# A helical minibinder against a TetR-family regulator

The starting design is a small helical protein that lays its second and third helices against a TetR-family transcriptional regulator from Peptoniphilus. All structures and binding outcomes here are predictions from modeled complexes, not measurements.

Target sequence: MKDEITESIIECGKNEFLENGFEKASLQEICKKSNITTGAFYRRFKSKTDLFETIVSPSVLSVKNLVSSPNDDVPTFIRKVLNGNQDEDTLLNFFEHRDNIILLLNAAEGTKYAEFFHNVAKSMSDVAYKYLSSMEEAHEISEEELHIFMSSYLQAIFEAVVHAQNKDEYRTYVENLNKFYNWEKILTD

Starting binder: SSPAARVREILETGEFERNPESVLEFLADLADQQPALEDLALEAADAAPDPEGMRATLERVLEEVER

Here is the predicted structure of the unmutated complex.
């Protein structure tokens, strides 16, 4: 799985998926650009689907860690956001996964990840609501309103990942998004 | 059994509909032995899992292996 041919297939496959999306991606083009036969491909991947899932898997795990934490702890990102703070390490990690986030947002139709970010937003909102419910401070936001705000916030961050041309521009977009999403006021109003 | 017999079996039993990935692996292995089949093996891979596309491609594979 980690030989030079496998790495070439992954690189060429990623570029093909970025250009054409999963459904229109061509194994012929992937094999041509990797300089391999169909046989070499199938000895390493069961299908175009298997290749796509292998490519995005590390980023899927990274994004899912937003909504899960060991020992039922509130994930750091959620805790910081709801307390009006910025989790810069997590935000920078999203940019490091930029190509795979683009794949998951824009190229995943036809795969099991077509609804990936909707599902993450739902899970994140559920965890956030449980955390708020455990706090002594009263809050008036409904579960549905929290879902709407958390979903739009997450989507805005991922749009910043997609549209930023470099890390400095991304950092600026996220700083401005965090000023716009005044979570202290959202939760108390 | 011969490649032609196996391709006929795949077509007759509908194996390309039930197990398209297994059929594609078979075609890739066959193309390693018969380089003239490489383009057809790739066409089958891009047609999958569409049954009409796979059947049409497999019929062309059969013609080539019988040549």
């Amino acid at each position: 799985m980690k030989d030079e041919i496998t790495e070439s297939i992954i690189e060429c496959g990623k570029n093909e998926f970025l250009e054409n999306g999963f459904e229109k991606a061509s194994l012929q083009e992937i094999c041509k650009k990797s300089n391999i036969t169909t046989g070499a491909f199938y000895r390493r991947f069961k299908s175009k689907t298997d290749l796509f899932e292998t490519i995005v898997s590390p980023s899927v795990l990274s994004v899912k860690n937003l909504v899960s934490s060991p020992n039922d702890d509130v994930p750091t990102f959620i805790r910081k956001v709801l307390n009006g703070n910025q989790d810069e390490d997590t935000l920078l990690n999203f940019f490091e996964h930029r190509d795979n986030i683009i794949l998951l947002l824009n190229a995943a139709e036809g795969t099991k990840y077509a609804e990936f970010f909707h599902n993450v937003a739902k899970s994140m909102s559920d965890v956030a609501y449980k955390y708020l419910s455990s706090m002594e401070e009263a809050h008036e936001i409904s579960e549905e309103e929290l879902h709407i705000f958390m979903s739009s916030y997450l989507q805005a961050i991922f749009e910043a990942v997609v549209h930023a041309q470099n890390k400095d521009e991304y950092r600026t977009y996220v700083e401005n998004l965090n000023k716009f999403y005044n979570w202290e006021k959202i939760l108390t109003d | 059994s011969s490649p032609a017999a196996r391709v006929r079996e795949i077509l007759e039993t509908g194996e390309f509909e039930r197990n398209p990935e297994s059929v594609l692996e078979f075609l890739a292995d066959l193309a390693d032995q018969q380089p003239a089949l490489e383009d057809l093996a790739l066409e089958a891979a891009d047609a999958a899992p569409d049954p009409e596309g796979m059947r049409a491609t497999l019929e062309r594979v059969l013609e080539e292996v019988e040549r």

From binder helix 2, Leu24 packs against the target's Tyr42, Ala28 rests on Thr38, and Asp32 forms a salt bridge with Arg43. From helix 3, Glu38 lies against the target's Thr37 and Thr38, hydrogen-bonding to the latter's side chain and backbone. The binder's Leu42 covers Gln28, Cys31 and Thr38, its Ala45 meets Tyr42, and its Asp46 hydrogen-bonds to Ser26 and the Leu27 backbone.

Each mutant is made from, and compared with, the best design so far, the parent sequence.

## D32Q/E38W

D32Q/E38W is a predicted regression from the parent sequence, and the mutant has no reliable pose. Glutamine lacks the charge that pairs with the target's Arg43, and tryptophan cannot reproduce the carboxylate's hydrogen bonds to Thr38. Either loss could be responsible.

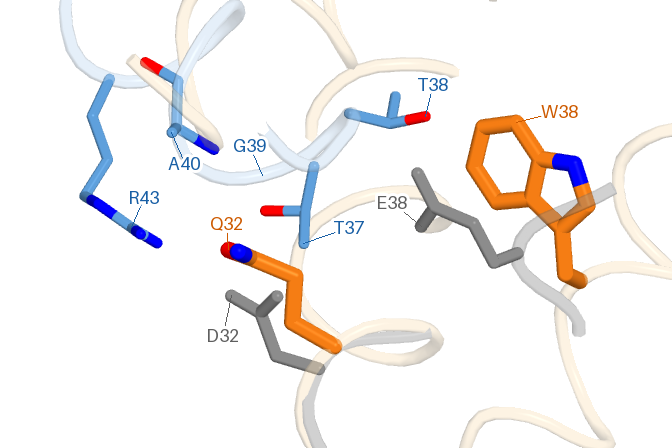
D32Q/E38W overlaid on the parent's pose near target Thr37, Thr38 and Arg43, with old side chains gray, new ones orange and target residues blue. Throughout, dashed lines are the polar contacts of just the one model drawn; only those that persist from model to model count as bonds in the text.

## L24M/A41K

L24M/A41K leaves a weaker predicted binder, with no dependable placement on the target. Methionine is more flexible than the leucine that packs on the target's Tyr42, while lysine puts a long, charged chain where alanine just grazes Thr38. Looser packing and crowding are both plausible.

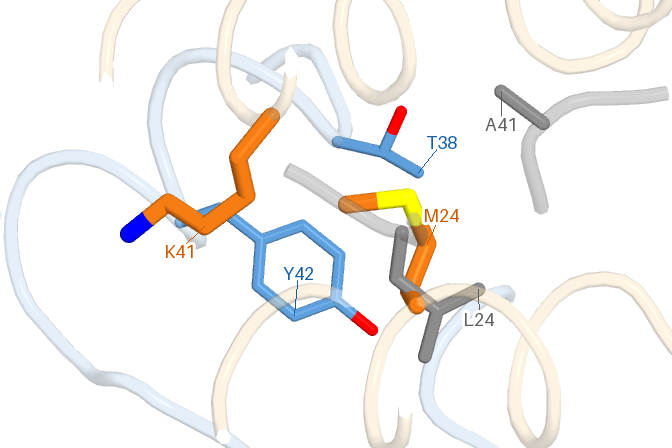
L24M/A41K beside target Thr38 and Tyr42.

## D39Q

For D39Q, the predicted binding verdict is neutral. Asp39 on helix 3 has no persistent partner, whereas the longer glutamine hydrogen-bonds to the target's Gln28. That bond may do little more than replace one to water, and the parent stays.

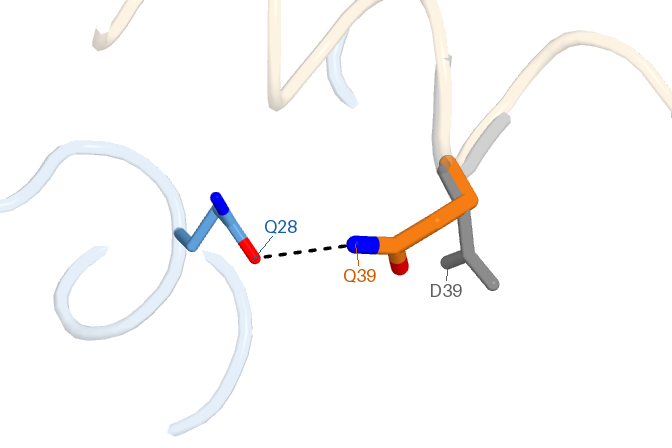
D39Q beside target Gln28.

## A28Y

A28Y is a step back in predicted binding. The binder's Ala28 sits directly on the target's Thr38, and with tyrosine there the complex cannot be modeled with confidence. The ring is probably too large for the gap.

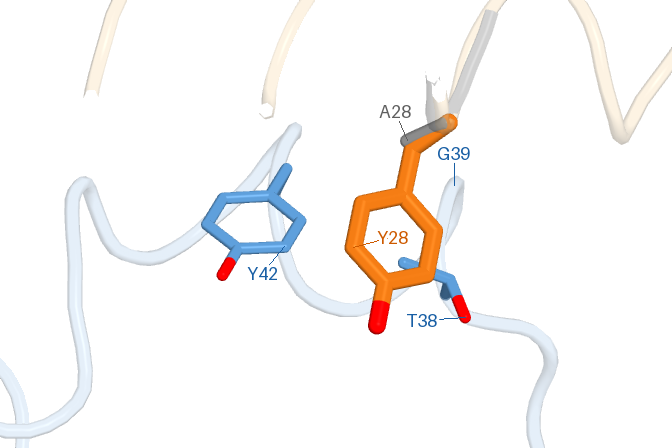
A28Y overlaid on the parent's pose near target Thr38, Gly39 and Tyr42.

## E21A/D32E

E21A/D32E makes the binder weaker in the prediction, and its pose becomes uncertain. Glu21 on helix 2 only brushes the target's Lys46 and Ser47, though alanine does remove a complementary charge. Glu32 keeps its charge but adds a methylene, which may misalign the salt bridge to Arg43. The two effects cannot be separated.

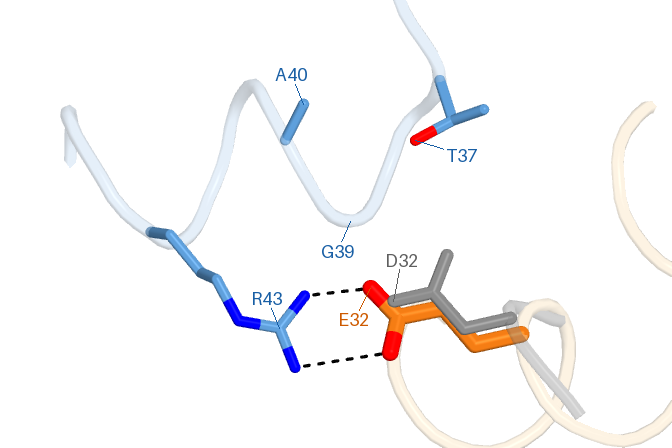
D32E near target Thr37, Gly39 and Arg43.

## A36E/D39Q

The computed verdict on A36E/D39Q is favorable, and both edits enter the parent sequence. Position 36 on helix 3 has no lasting target contact as either alanine or glutamate. Gln39 only skims the target's Gln28, and the binder's Leu42 loses contact with Thr38. Since D39Q alone is neutral, the gain seems to need Glu36, alone or in combination, but the contacts do not explain it.

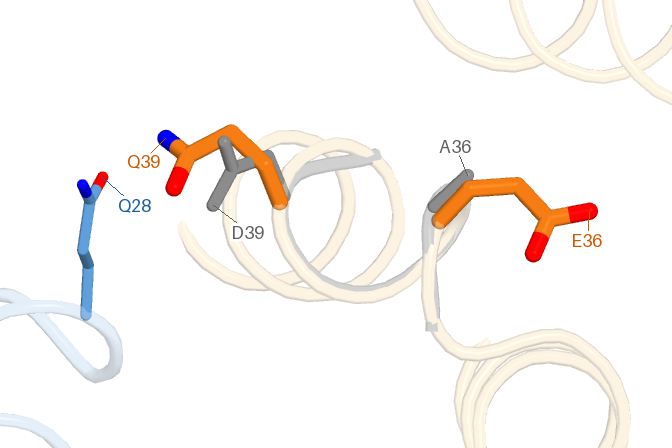
A36E/D39Q with target Gln28.

## E38L/Q39R

E38L/Q39R is a large predicted regression, leaving no trustworthy pose. Leucine might still pack on the target's Thr37 and Thr38, but it cannot hydrogen-bond, and arginine adds bulk and positive charge beside Gln28. Both mutants that replace Glu38 fare worse, which suggests its carboxylate matters, although each carries another edit.

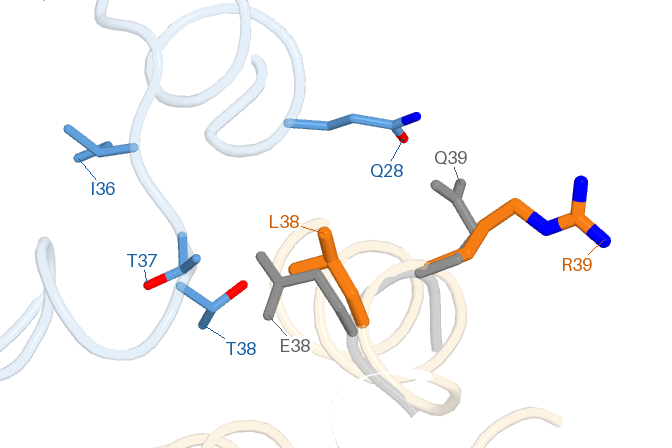
E38L/Q39R overlaid on the parent's pose near target Gln28, Thr37 and Thr38.

## A28W

A28W is expected to leave a much weaker binder. In the current parent, Ala28 fits against both Thr38 and Tyr42 of the target, and the tryptophan mutant finds no convincing pose. As with tyrosine, a large ring presumably holds helix 2 off the surface.

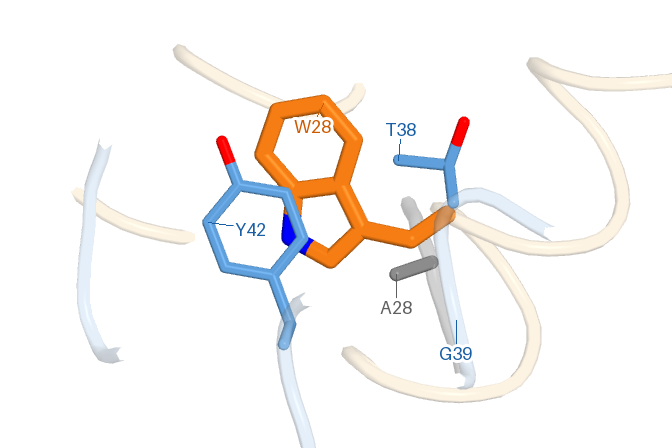
A28W near target Thr38, Gly39 and Tyr42.

## G53A

For G53A, the modeled verdict is neutral. The position lies on binder helix 4, and neither residue engages the target. Alanine generally suits a helix better than glycine, but no binding benefit shows, so Gly53 stays.

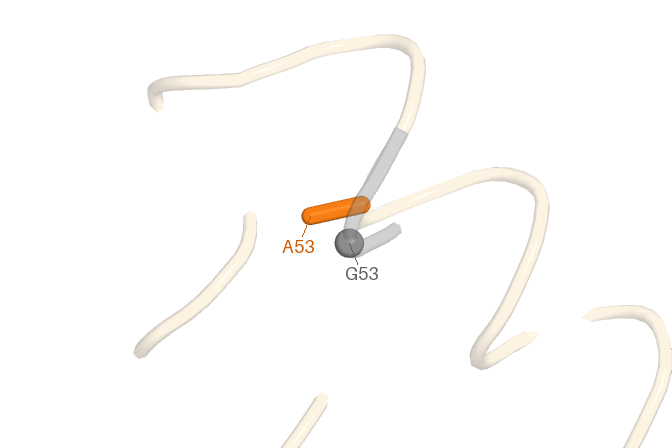
G53A, with no target residue close enough to draw.

## E21R/D32P

E21R/D32P falls far behind the parent in predicted binding, and no clear pose emerges. Arg21 brings positive charge toward the target's Lys46. Proline removes the salt bridge to Arg43 and, lacking an amide hydrogen, may distort helix 2. All three replacements of Asp32 accompany a loss, though none is tested alone.

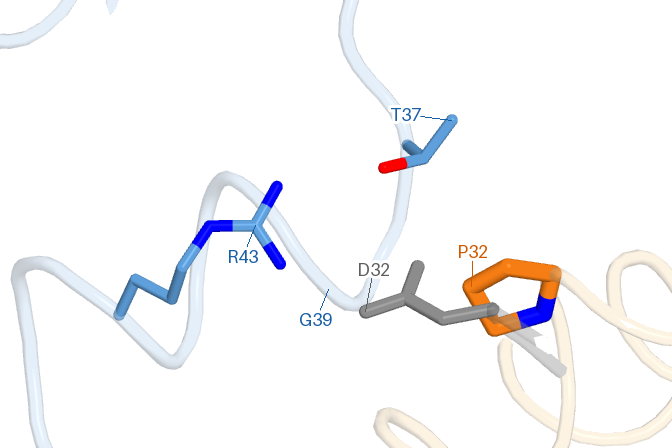
D32P overlaid on the parent's pose near target Thr37, Gly39 and Arg43.

## M54F

M54F leaves a predicted binder about as good as the parent. Neither methionine nor phenylalanine at this helix 4 position makes sustained contact with the target, and the edit is not kept.

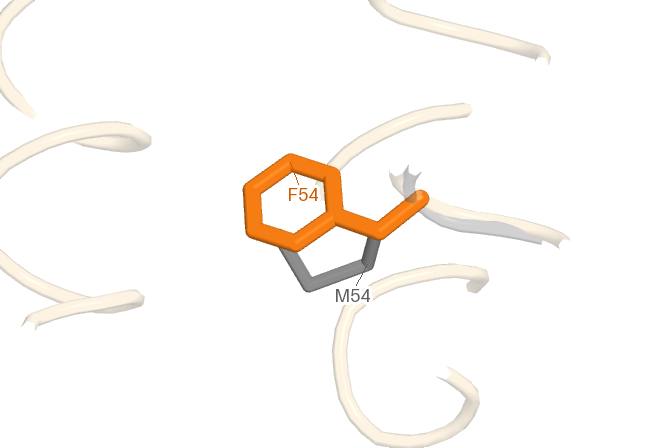
M54F, with no target residue near enough to show.

## A28E

The predicted verdict on A28E is strongly unfavorable. Alanine's snug contact with the target's Thr38 and Tyr42 gives way to an unresolved pose. Burying a carboxylate would be costly, but size is what glutamate, tyrosine and tryptophan share, so lack of room is the simplest explanation for all three.

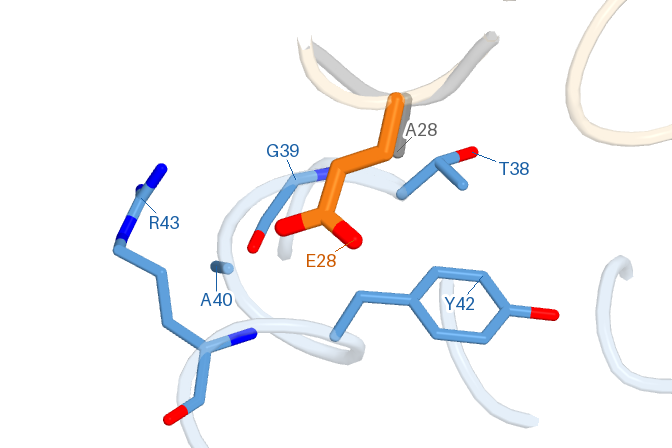
A28E overlaid on the parent's pose near target Thr38, Tyr42 and Arg43.

## L11I/L42A

L11I/L42A improves on the parent in the prediction, and both edits are carried forward. Position 11 on helix 1 stays clear of the interface. At binder position 42, alanine keeps leucine's contact with the target's Gln28 but gives up Cys31. The binder's Ala28 also loses Tyr42, and Ala41 loses Thr38. A smaller side chain might let helix 3 settle more comfortably, but shrinking contacts do not account for a gain, and neither edit can be credited alone.

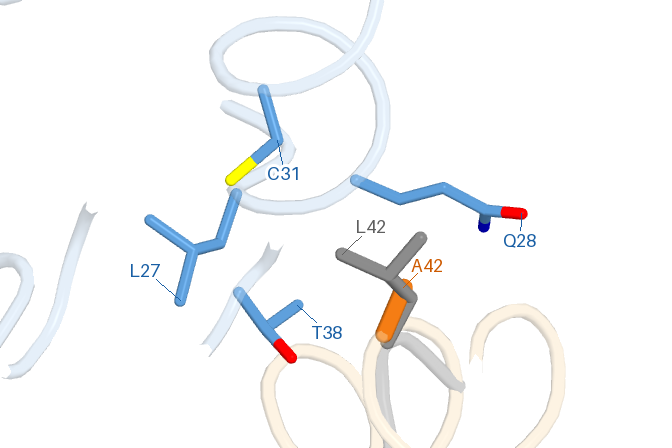
L42A near target Leu27, Gln28, Cys31 and Thr38.

## E25A/A45Q

E25A/A45Q yields a far weaker predicted binder, whose position on the target is in doubt. Glu25 on helix 2 only lightly touches the target's Tyr42, whereas Ala45 on helix 3 now packs against Leu27. A longer, polar glutamine may not fit that hydrophobic contact, although trimming Glu25 could also contribute.

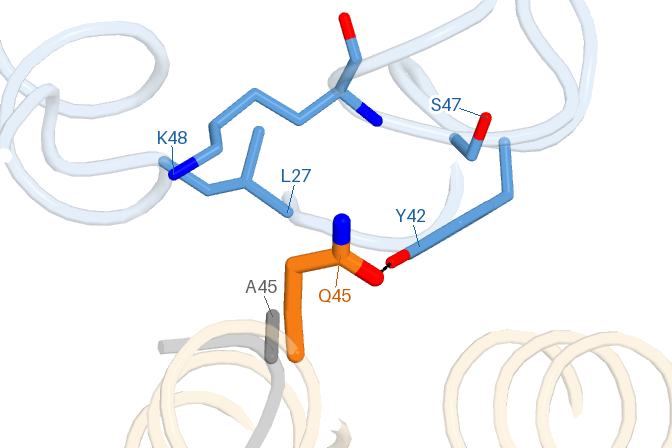
A45Q near target Leu27, Tyr42, Ser47 and Lys48.

## E25H

For E25H, the computed verdict is strongly favorable, and histidine joins the parent sequence. Where glutamate grazes the target's Tyr42, the imidazole packs on both Tyr42 and Lys46 and hydrogen-bonds to the Lys46 backbone. The binder's Ala28 regains Tyr42, while Asp46 stops packing on Leu27. This is a single edit, so the gain belongs to histidine, probably because it offers a flat packing surface and a hydrogen-bond donor together.

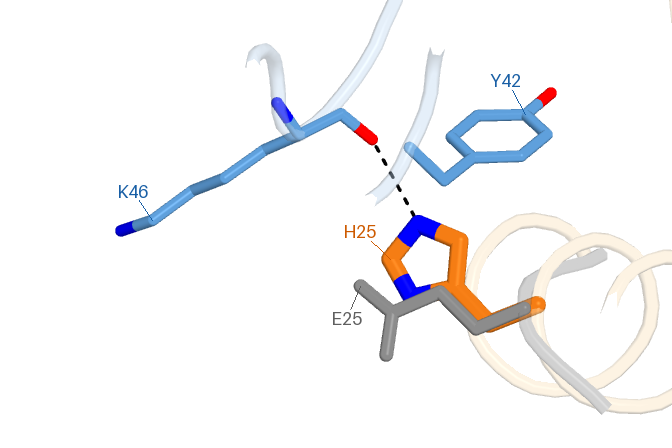
E25H with target Tyr42 and Lys46.

## M54F in the His25 background

M54F again brings no real change in predicted binding. Position 54 remains away from the target with either side chain, so methionine stays.

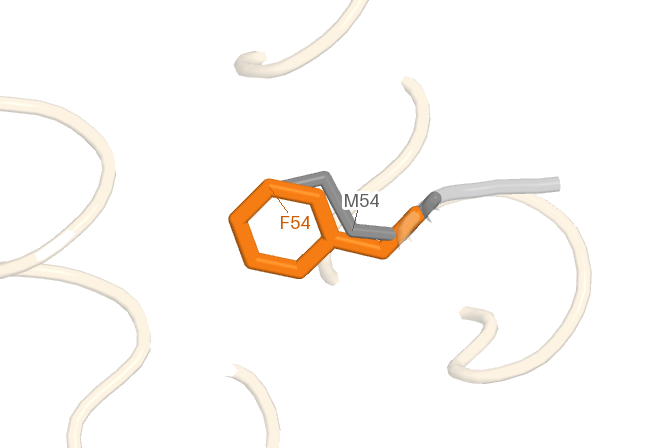
M54F, again with no target residue within drawing range.

## E59R

E59R leaves an about equally good predicted binder. It reverses a charge on helix 4, where neither residue has a regular target partner, and it is not retained.

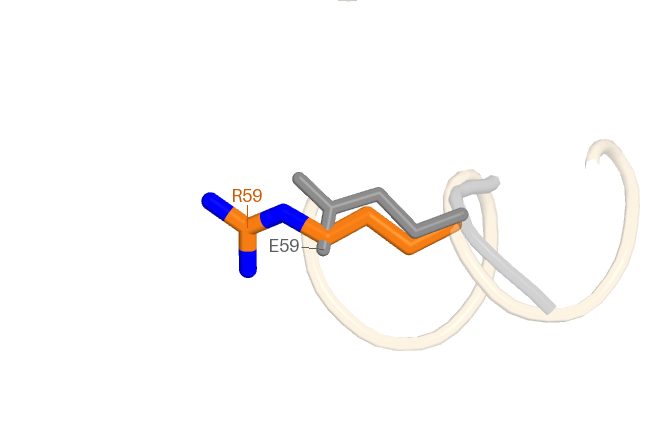
E59R, with no target residue close enough to draw.

## The final design

The best design carries L11I/E25H/A36E/D39Q/L42A. It is predicted to bind far better than the starting design, and its interface is modeled with confidence.

Final binder: SSPAARVREIIETGEFERNPESVLHFLADLADQQPELEQLAAEAADAAPDPEGMRATLERVLEEVER

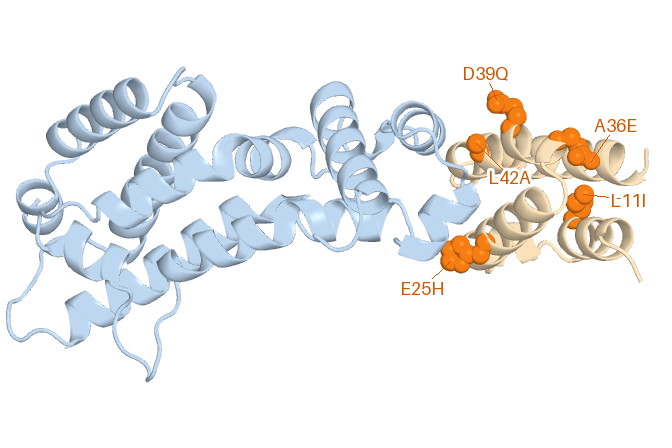
The final complex, with the target pale blue, the binder pale orange and side chains that differ from the start as orange spheres.

## What this target wants

On binder helix 2, the predictions favor gathering around the target's Tyr42 with a hydrophobic Leu24, a small Ala28 and His25, which also reaches the Lys46 backbone. The single edits support His25 and Ala28 most directly.

The favored designs also keep their carboxylates: Asp32 for the target's Arg43, Glu38 for Thr38, and Asp46 for Ser26 and the Leu27 and Gln28 backbone. The first two are only ever changed alongside other edits, and Asp46 is never varied. Along helix 3, small Ala42 and Ala45 lie against the target's Gln28 and Leu27, while Gln39 hydrogen-bonds to Gln28 but offers no clear gain alone. Ile11 and Glu36 arrive in successful pairs without an evident interface role.

The predictions argue most firmly against larger side chains at binder position 28, and more tentatively against enlarging 41 or 45 or replacing Leu24, Asp32 or Glu38. The edits tried on helix 4 make little predicted difference.